Q: The target is a DUF6129 domain-containing protein from Marichromatium, and the binder is an antibody Fv, a heavy variable domain paired with a light one. What is this target, and what do we have to go on?
Target sequence: MIAPERIEQVSAVVSRIGANAQTVQALRESFDELHFTLCLEDEVGVREPYRELPGVSLYLVGAGASGCATLTDDPAEASGLLLATHA
Starting antibody, heavy then light: VH: EVQLVESGGGLVQPGRSLRLSCTTSGFTFSDRTMSWFRQAPGKGLEWVGFIRSKARSSTAEYAAFVKGRFTISRDDSRSIAYLQMTSLKPEDTAVYYCSRLVLRVNDDDYWGQGTLVTVSS VL: DILMTQTPLSLSVTPGQPASISCKSSQSFVGVLGNILLYWYLQKPGQSPQLLIYEVSNRASGVPERFSGSGSGTDFTLKIRRVEAEDVGVYYCMQAYKLEITFGQGTKVEIK

Backbone model:
């Protein structure tokens, strides 16, 4: 589960400085209980984001019924975030 | 309750144009990706394209067969998605569906009932 | 383009008997999270498509346990353990890898 306050904190950082390898490294250090994935938005395709930020689409990552990593819209089921850059 | 209703289908001659509408309710339309699919009579489903949310400047992606003949657009103030079809061919004859296709765990897919477009002389 | 090929294209089943539908892709496709973006839809007569299985093997909400999906690489299977009258319709596999969505040709399931 990801506390809504953590999502807001990550969103604020990403909105301010964007999403790149350095940002993700800083996020991993500040939020060591969360997993972070960085990719281009084409990698997620038609799949709808949890939240849109300037230059980045934010997705929540959890486990599907089979236990494999997948996208979710429920923070209670999430353990990570995926940052999809628009560039 | 989520609803999607397609309209604007009918009989049209080859080479002409037709605009389909997808009228939506029950969700915040401007935040959502919307998709168009089609199904020729007695045939399978085919993806036409999707249009991104207002936050993503409503950019659209299309299947290769479209070749610039179709344009997907949206009117967020009226919660309507459009499929503008031009240079219609007999092979474009199909039932056209709009869909809110999210593809996330615990999210529902929503599809309209479809509207029939017949391209025939 | 990733081509999706279903077999069989038509299937007649005695009620209570199993059914199995194969879907093969022209290439493997794995999402950024390591998941396979393979979906199964059912279109009942006169209805719009409905999602049955997401990401190979996960049943969508409200889908009966008699439906199961499996597969890896380029080979995927939908199974119905005991077919019921309400299962009649056309089944499609679909991939949603990156910016491309493609369907198999469909498998029509009928009760005999």
């Amino acid at each position: 589960m990801i506390a809504p306050e953590r999502i807001e904190q990550v969103s604020a950082v990403v909105s301010r400085i964007g999403a790149n390898a350095q940002t993700v490294q800083a996020l991993r250090e500040s939020f060591d209980e969360l997993h972070f994935t960085l990719c281009l938005e084409d990698e997620v395709g038609v799949r709808e984001p949890y939240r849109e930020l300037p230059g980045v689409s934010l997705y929540l990552v959890g486990a599907g019924a089979s236990g494999c990593a997948t996208l979710t819209d429920d923070p209670a089921e999430a353990s990570g975030l995926l940052l999809a850059t628009h560039a | 309750e989520v609803q999607l209703v397609e309209s604007g289908g009918g009989l049209v001659q080859p080479g002409r144009s037709l605009r389909l509408s997808c009228t939506t309710s029950g969700f915040t339309f401007s935040d959502r990706t919307m998709s168009w699919f089609r199904q020729a009579p007695g045939k399978g489903l085919e993806w036409v394209g999707f249009i991104r949310s207002k936050a993503r400047s409503s950019t659209a992606e299309y299947a290769a067969f479209v070749k610039g003949r179709f344009t997907i657009s949206r009117d967020d103030s009226r919660s309507i998605a459009y499929l503008q079809m031009t240079s219609l061919k007999p092979e474009d004859t199909a039932v056209y569906y709009c869909s809110r296709l999210v593809l996330r765990v615990n999210d529902d897919d929503y599809w309209g009932q479809g509207t029939l477009v017949t391209v025939s002389s | 383009d990733i081509l999706m090929t279903q077999t069989p294209l038509s299937l007649s089943v005695t009620p209570g008997q199993p059914a199995s539908i194969s879907c093969k892709s022209s290439q493997s496709f794995v999402g950024v999270l390591g998941n396979i973006l393979l979906y199964w839809y059912l279109q009942k007569p006169g209805q719009s498509p409905q999602l049955l299985i997401y990401e190979v093997s996960n049943r969508a909400s409200g889908v009966p346990e008699r439906f199961s999906g499996s597969g890896s690489g380029t080979d995927f299977t939908l199974k119905i353990r005991r077919v019921e009258a309400e299962d009649v319709g056309v089944y499609y596999c679909m991939q949603a890898y990156k910016l491309e969505i493609t369907f198999g040709q469909g498998t029509k399931v009928e009760i005999k």

A: DUF stands for "domain of unknown function", and the sequence shown may be only one domain of the protein. Every structure and every binding outcome discussed here is computed; nothing has been measured at the bench. Residues are counted straight along each chain as shown, not by an antibody numbering scheme. H: marks the heavy chain and L: the light chain; a residue with no prefix belongs to the target.

Q: What does the site look like?

A: It is mixed. A short helical stretch, Glu41 to Val44, is mostly acidic. It runs into a loop, Gly45 to Glu48, where Val46 is greasy, Arg47 positive and Glu48 negative. Strands add Glu52 and a nonpolar area around Cys39, Val61, Leu71 and Leu82. In the starting model, the heavy chain covers the loop, Glu41 and Glu52, while the light chain covers the nonpolar area and the end of the helix.

Q: The first round makes two replacements together: H:Thr33→Ile in CDR-H1 and L:Lys98→Arg in CDR-L3. Is predicted binding tightened or loosened?

A: Tightened, by the look of it, and the pair becomes the reference. H:Thr33 hardly meets Val46 and Glu48; H:Ile33 rests against both, and its backbone hydrogen-bonds to Glu48. L:Lys98 lies against Asp42 and Glu43 with a salt bridge to Glu43. L:Arg98 keeps the packing and the positive charge, though the modelled salt bridge is gone. The larger nonpolar side chain at H:33 plausibly helps, but the two changes are not separated.

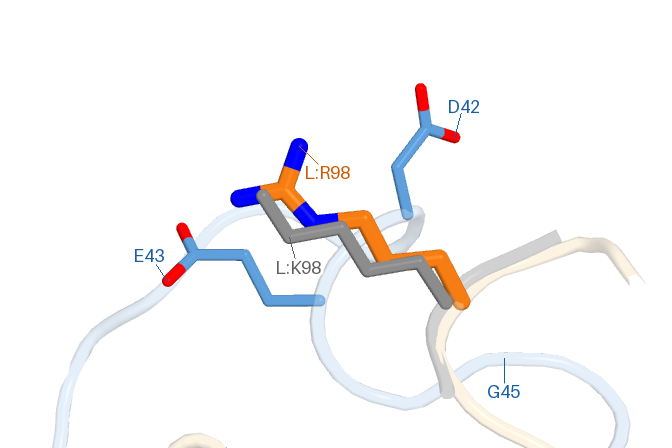
L:Lys98→Arg near target residues Asp42, Glu43 and Gly45, with the old side chain gray, the new one orange and the target blue. Throughout, dashed lines are the polar contacts of just the one model drawn; the text follows the consensus of the predictions, so the two can differ.

Q: Next come L:Leu37→Lys in CDR-L1 and L:Arg98→Ile in CDR-L3. Relative to the reference, is this variant predicted to be a tighter or a looser binder?

A: Looser, and by a wide margin in the prediction, so the reference stays. L:Leu37 had been lying against Arg47, and L:Arg98 against Asp42 and Glu43. With both replaced, the model no longer settles on a trustworthy placement, so there are no new contacts to read. Charge offers a likely reason: lysine brings a positive group towards Arg47, and isoleucine removes one from beside two acids. Which change does the harm is unknown.

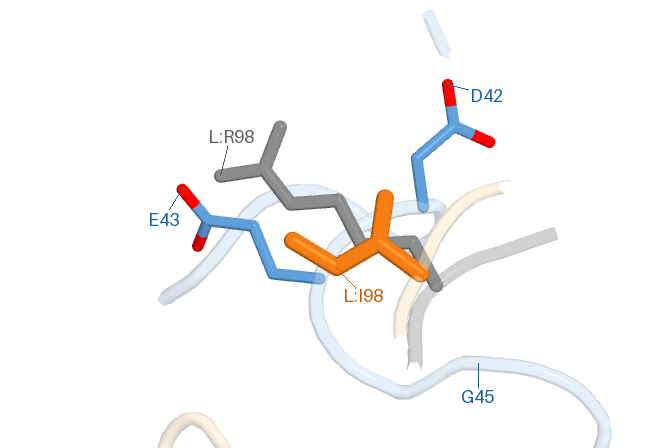
L:Arg98→Ile, with target residues Asp42, Glu43 and Gly45.

Q: Now a single replacement, H:Ile33→Leu, in CDR-H1. Is its predicted binding weaker than the reference's, or stronger?

A: Weaker, most likely, on the prediction; isoleucine stays. H:Ile33 touches Val46 and Glu48 and makes a backbone hydrogen bond to Glu48. H:Leu33 keeps only the Val46 contact in the model. Since both side chains are nonpolar and equal in size, the difference probably lies in shape, with leucine losing its hold on Glu48.

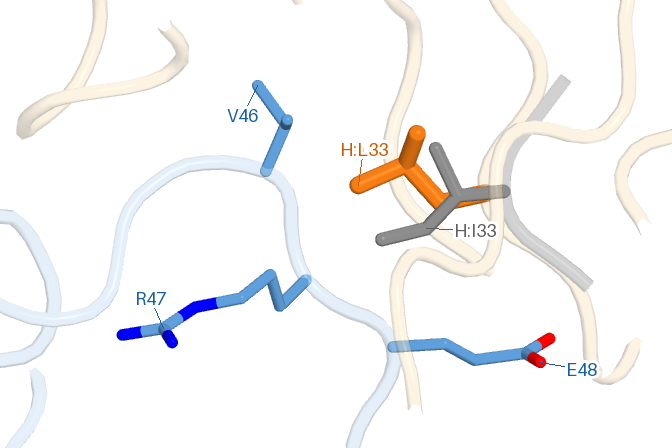
H:Ile33→Leu, with target residues Val46, Arg47 and Glu48.

Q: One position earlier in CDR-H1, take H:Arg32→Tyr. Is predicted binding tightened or loosened?

A: Loosened, by the look of it, so H:Arg32 remains. The arginine packs against Glu48 and forms a salt bridge with it. The tyrosine still packs there but carries no charge, and the nearby salt bridge from H:Arg100 to Glu48 disappears too. H:Val102 and H:Arg104 gain contacts with Glu48, seemingly without making up the difference. Losing positive charge beside an acid is the likely cause.

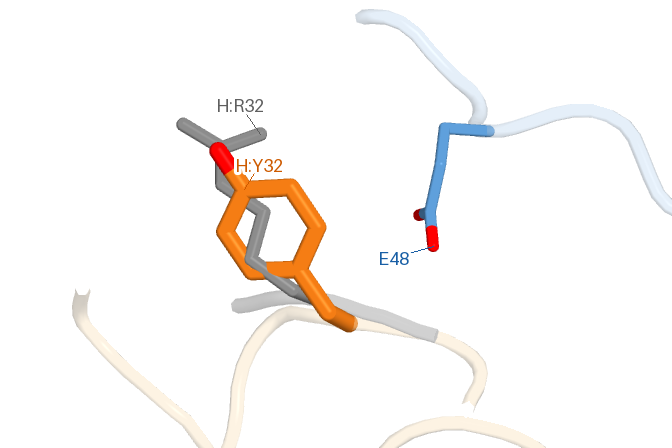
H:Arg32→Tyr, with target residue Glu48.

Q: Two light-chain replacements follow: L:Val32→Asn in CDR-L1 and L:Leu99→Gly in CDR-L3. Is this predicted to be a tighter or a looser binder than the reference?

A: Looser, according to the prediction, and neither change is kept. L:Val32 had been packing on Cys39, and L:Leu99 on Asp42 and Gly45. L:Asn32 instead offers a backbone hydrogen bond to Glu43, while L:Gly99 makes only slight contact. The whole modelled pose shifts, and H:Arg100 loses its salt bridge with Glu48. Giving up two nonpolar side chains probably costs packing, but the share of each is not known.

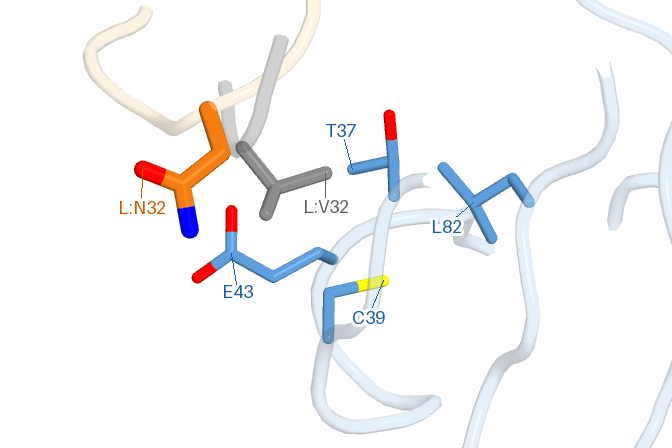
L:Val32→Asn, with target residues Thr37, Cys39, Glu43 and Leu82.

Q: Staying in CDR-L1, consider L:Asn35→Ser. Is its predicted binding weaker than the reference's, or stronger?

A: Probably neither; the two are predicted to be roughly equal, and asparagine stays. The side chain of L:Asn35 hydrogen-bonds to the backbone of Ala69. The shorter L:Ser35 hardly reaches Ala69 or Arg47. L:Leu33 also loses contacts with Thr70 and Leu71, while L:Val32 gains one with Leu82. The asparagine's hydrogen bond seems to be worth little overall.

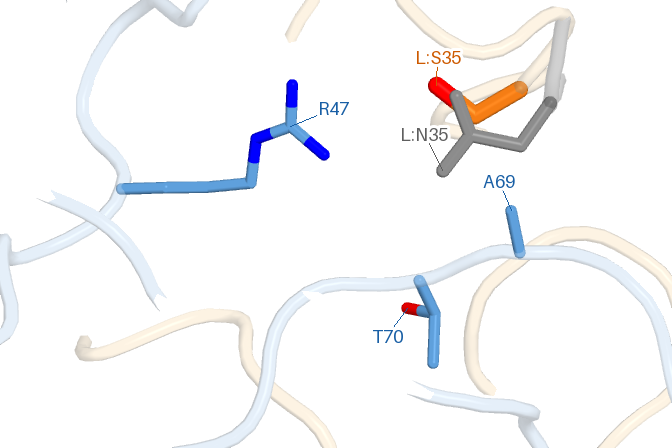
L:Asn35→Ser, with target residues Arg47, Ala69 and Thr70.

Q: Back on the heavy chain, H:Arg56→Thr falls in CDR-H2. Is predicted binding tightened or loosened?

A: Loosened, and heavily, by the look of it, so H:Arg56 is retained. The arginine holds a salt bridge with Glu41 while packing on Glu52 and His86. Threonine still touches Glu52 and His86, but it is uncharged and the salt bridge is gone. The pose shifts as well, with H:Arg104 leaving Leu71 and Thr72. Removing the positive charge between two acids is the simplest explanation.

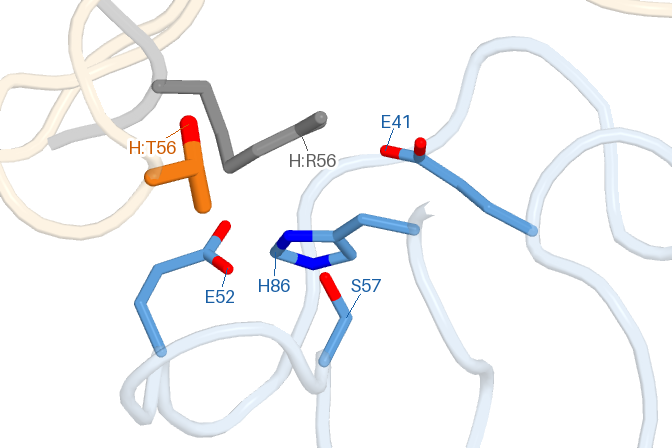
H:Arg56→Thr, with target residues Glu41, Glu52, Ser57 and His86.

Q: In CDR-L1 there is also L:Tyr39→Trp. Relative to the reference, is it predicted to be a tighter or a looser binder?

A: Neither; predicted affinity matches the reference, which is unchanged. L:Tyr39 only grazes Arg47, whereas the larger L:Trp39 packs on it. Elsewhere, new backbone hydrogen bonds appear to Arg47, Val46 and Glu48, but H:Ile33 lets go of Glu48 and L:Leu37 of Arg47. The gains and losses may simply offset each other.

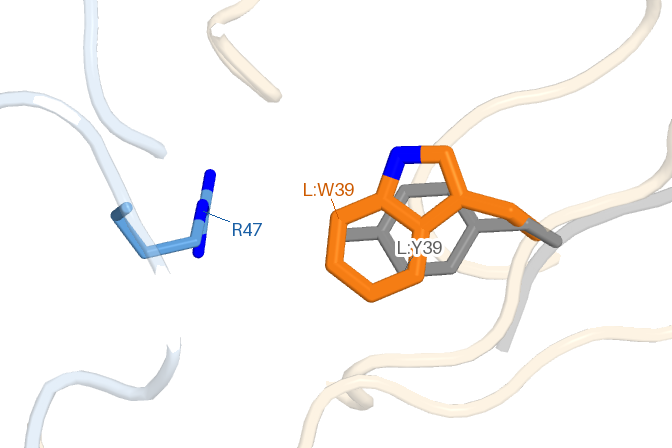
L:Tyr39→Trp, with target residue Arg47.

Q: The same loop now takes two replacements, L:Leu37→Phe and L:Tyr39→His. Is the pair predicted to be weaker than the reference, or stronger?

A: Probably neither; the prediction puts them about level, and the reference stands. L:Leu37 sits on Arg47, while L:Phe37 moves over to Val44 and Gly45. L:His39 has no steady contact with the target. L:Val32 and L:Ala96 gain backbone hydrogen bonds, but H:Arg100 loses its salt bridge with Glu48. Phenylalanine is still nonpolar, which may be why position 37 accepts it, though the pair was only judged together.

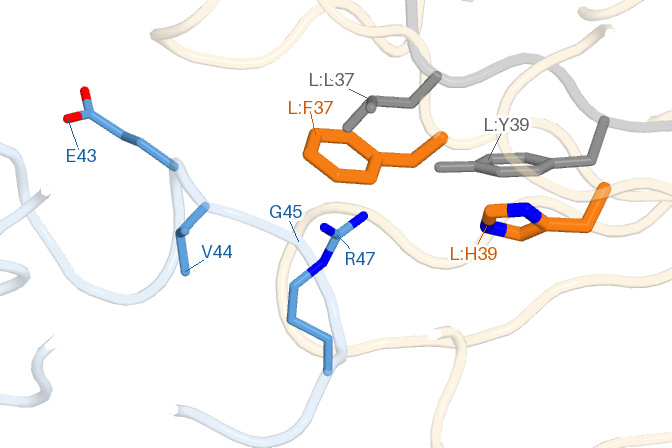
L:Leu37→Phe and L:Tyr39→His, with target residues Glu43, Val44, Gly45 and Arg47.

Q: In CDR-H2, H:Phe50→Tyr adds a hydroxyl group to an aromatic ring. Is predicted binding tightened or loosened?

A: Seemingly neither, so phenylalanine stays. Both versions pack on Val46, and the only other listed change is that L:Arg98 no longer packs on Asp42. An aromatic ring against Val46 appears to be what the two share, and the extra hydroxyl gains no contact of its own.

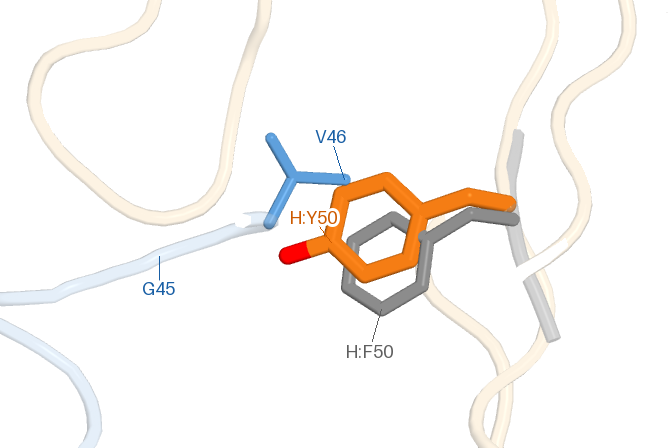
H:Phe50→Tyr, with target residues Gly45 and Val46.

Q: A charge rearrangement comes next: H:Ile33→Lys in CDR-H1 with H:Arg56→Glu in CDR-H2. Is the double variant predicted to be a tighter or a looser binder than the reference?

A: Neither; predicted affinity is about the same, and the reference carries on. H:Ile33 gives up its contacts with Val46 and Glu48, but H:Lys33 forms a salt bridge with Glu52. H:Glu56 loses the arginine's salt bridge with Glu41 and sits near Glu52, a like charge, though it hydrogen-bonds to His86. The new lysine may compensate for the positive charge lost at position 56. That does not show either change would be tolerated alone.

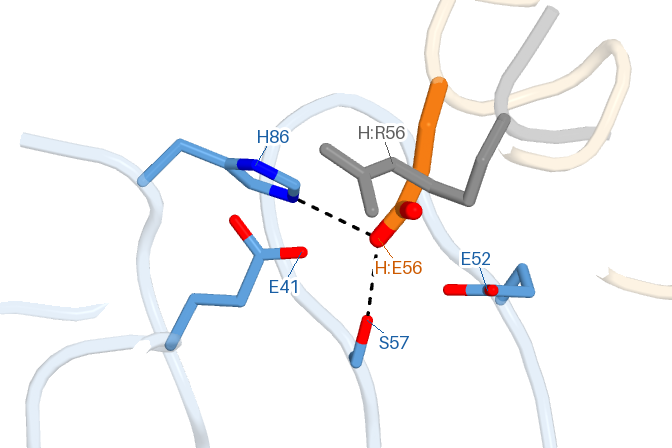
H:Arg56→Glu, with target residues Glu41, Glu52, Ser57 and His86.

Q: Position 35 of the light chain returns, this time as L:Asn35→Glu. Is its predicted binding weaker than the reference's, or stronger?

A: Stronger, most likely, on the prediction, and it becomes the new reference. The asparagine's hydrogen bond to the backbone of Ala69 is replaced by a salt bridge between L:Glu35 and Arg47. H:Arg104 also packs on Glu48, while L:Asn58 loses a hydrogen bond to Ser66. Negative charge near Arg47 is a reasonable but tentative explanation.

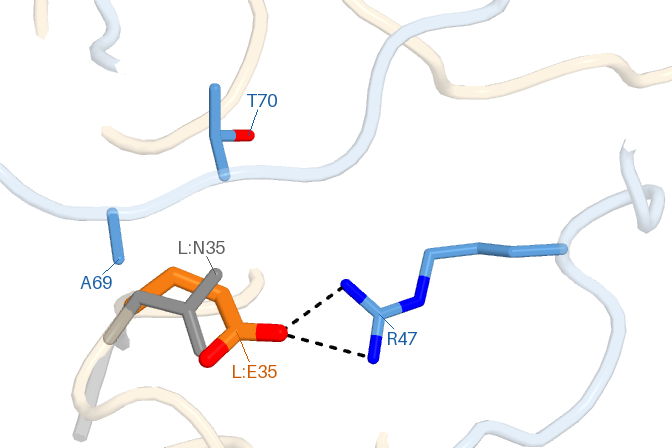
L:Asn35→Glu, with target residues Arg47, Ala69 and Thr70.

Q: With L:Glu35 in place, L:Asn58→Tyr is introduced in CDR-L2. Is predicted binding tightened or loosened?

A: Seemingly neither, and asparagine remains. L:Asn58 hydrogen-bonds to the backbone of Ala65. L:Tyr58 packs on Gly64 and Ala65 and hydrogen-bonds to Ser66. One modest set of contacts replaces another, with no predicted net benefit from the larger ring.

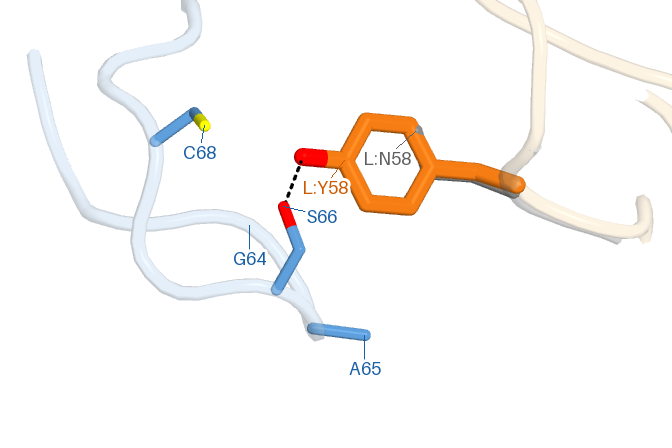
L:Asn58→Tyr, with target residues Gly64, Ala65, Ser66 and Cys68.

Q: In CDR-L3, L:Tyr97→Met swaps an aromatic residue for a flexible nonpolar one. Relative to the reference, is it predicted to be a tighter or a looser binder?

A: Tighter, in the prediction, and methionine is carried forward. L:Tyr97 has no steady contact with the target, and L:Met97 only lightly meets Asp42, Val44, Gly45 and Val46. The pose shifts: H:Arg56 gains a salt bridge with Glu52 and H:Leu103 packs on Val46, but H:Arg100 loses its salt bridge with Glu48. These mixed contacts do not clearly explain the gain.

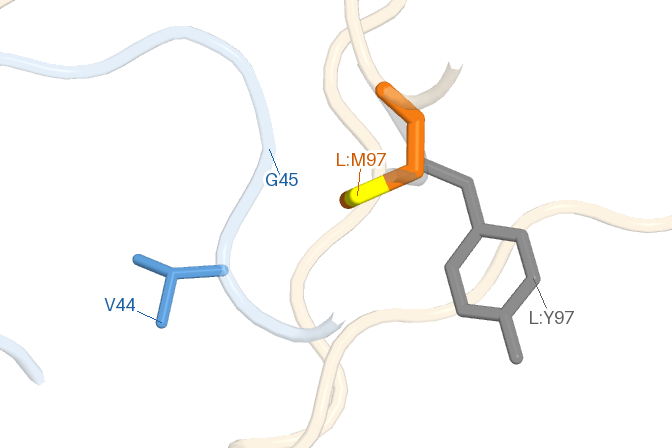
L:Tyr97→Met, with target residues Val44 and Gly45.

Q: Position 35 comes up again as L:Glu35→Asp, which keeps the charge but shortens the side chain. Is it predicted to be weaker than the reference, or stronger?

A: Weaker, most likely, on the prediction, so glutamate stays. In the shifted pose of the current reference, L:Glu35 only skims Glu43 and Val44, yet L:Asp35 forms a salt bridge with Arg47. That contact alone would suggest a gain, so it does not explain the result. It also cautions against crediting glutamate's advantage wholly to Arg47. Among the losses are L:Arg98's hydrogen bond to the backbone of Asp42 and L:Ile101's packing on Val46.

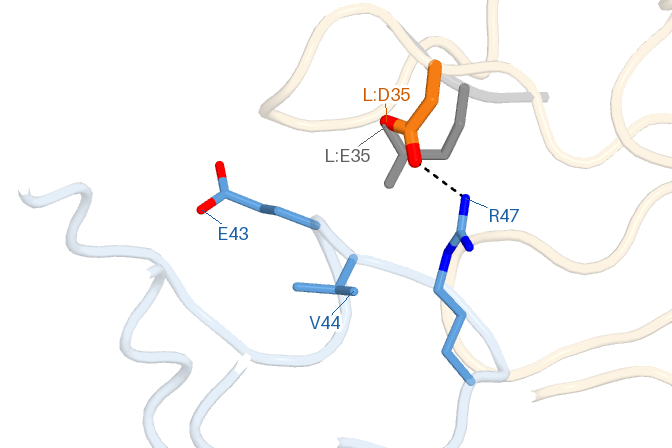
L:Glu35→Asp, with target residues Glu43, Val44 and Arg47.

Q: Which design comes out on top, and how does it differ from the start?

A: The best is the reference set by L:Tyr97→Met. It carries H:Thr33→Ile, L:Asn35→Glu, L:Tyr97→Met and L:Lys98→Arg, and it is predicted to bind far better than the starting antibody, with a confidently modelled interface.
Final design, heavy then light: VH: EVQLVESGGGLVQPGRSLRLSCTTSGFTFSDRIMSWFRQAPGKGLEWVGFIRSKARSSTAEYAAFVKGRFTISRDDSRSIAYLQMTSLKPEDTAVYYCSRLVLRVNDDDYWGQGTLVTVSS VL: DILMTQTPLSLSVTPGQPASISCKSSQSFVGVLGEILLYWYLQKPGQSPQLLIYEVSNRASGVPERFSGSGSGTDFTLKIRRVEAEDVGVYYCMQAMRLEITFGQGTKVEIK

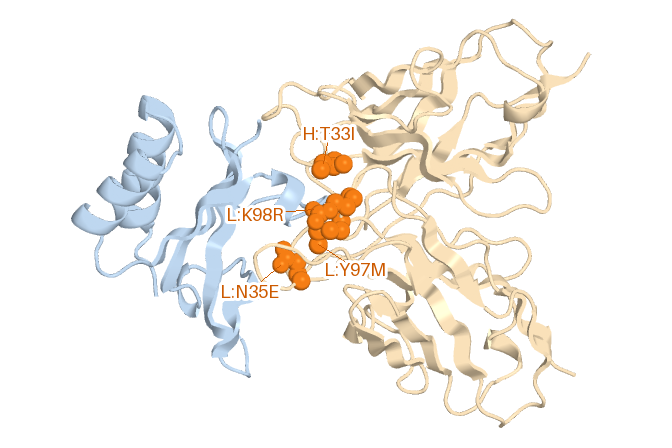
The whole final complex, with the target pale blue, the binder pale orange and the side chains that differ from the start shown as orange spheres.

Q: So what does this target want from a binder?

A: The predictions favor positive charge facing its acids. H:Arg32 answers Glu48, and tyrosine there is predicted to be weaker. H:Arg56 answers Glu41 and Glu52; threonine is predicted to be much weaker, while glutamate holds level only alongside H:Lys33. L:Arg98 sits by Asp42, and its loss is suspect, though it was tested only together with L:Leu37→Lys.

Around Val46, they favor nonpolar and aromatic side chains. At H:33, isoleucine is preferred to leucine; its advantage over threonine came jointly with L:Lys98→Arg. At H:50, phenylalanine and tyrosine do equally well. L:Val32 and L:Leu99 look worth keeping nonpolar, although they were changed only as a pair.

At L:35, glutamate is favored over asparagine and aspartate, with serine no better than asparagine, but the contacts do not settle why. Methionine is favored over tyrosine at L:97, also without a clear reason. L:39 and L:58 appear tolerant, so they offer little leverage. H:Leu103, H:Arg104 and H:Val105 make many modelled contacts but were never varied, so their importance is untested.

What to avoid, on these predictions, is stripping positive charge from beside the acids without replacing it nearby, and trimming nonpolar side chains that pack on the target. Adding positive charge near Arg47 is a further suspect, not a proven fault. Nor should one new salt bridge be taken as a promise of tighter predicted binding: L:Asp35 gains one and is still predicted to be weaker.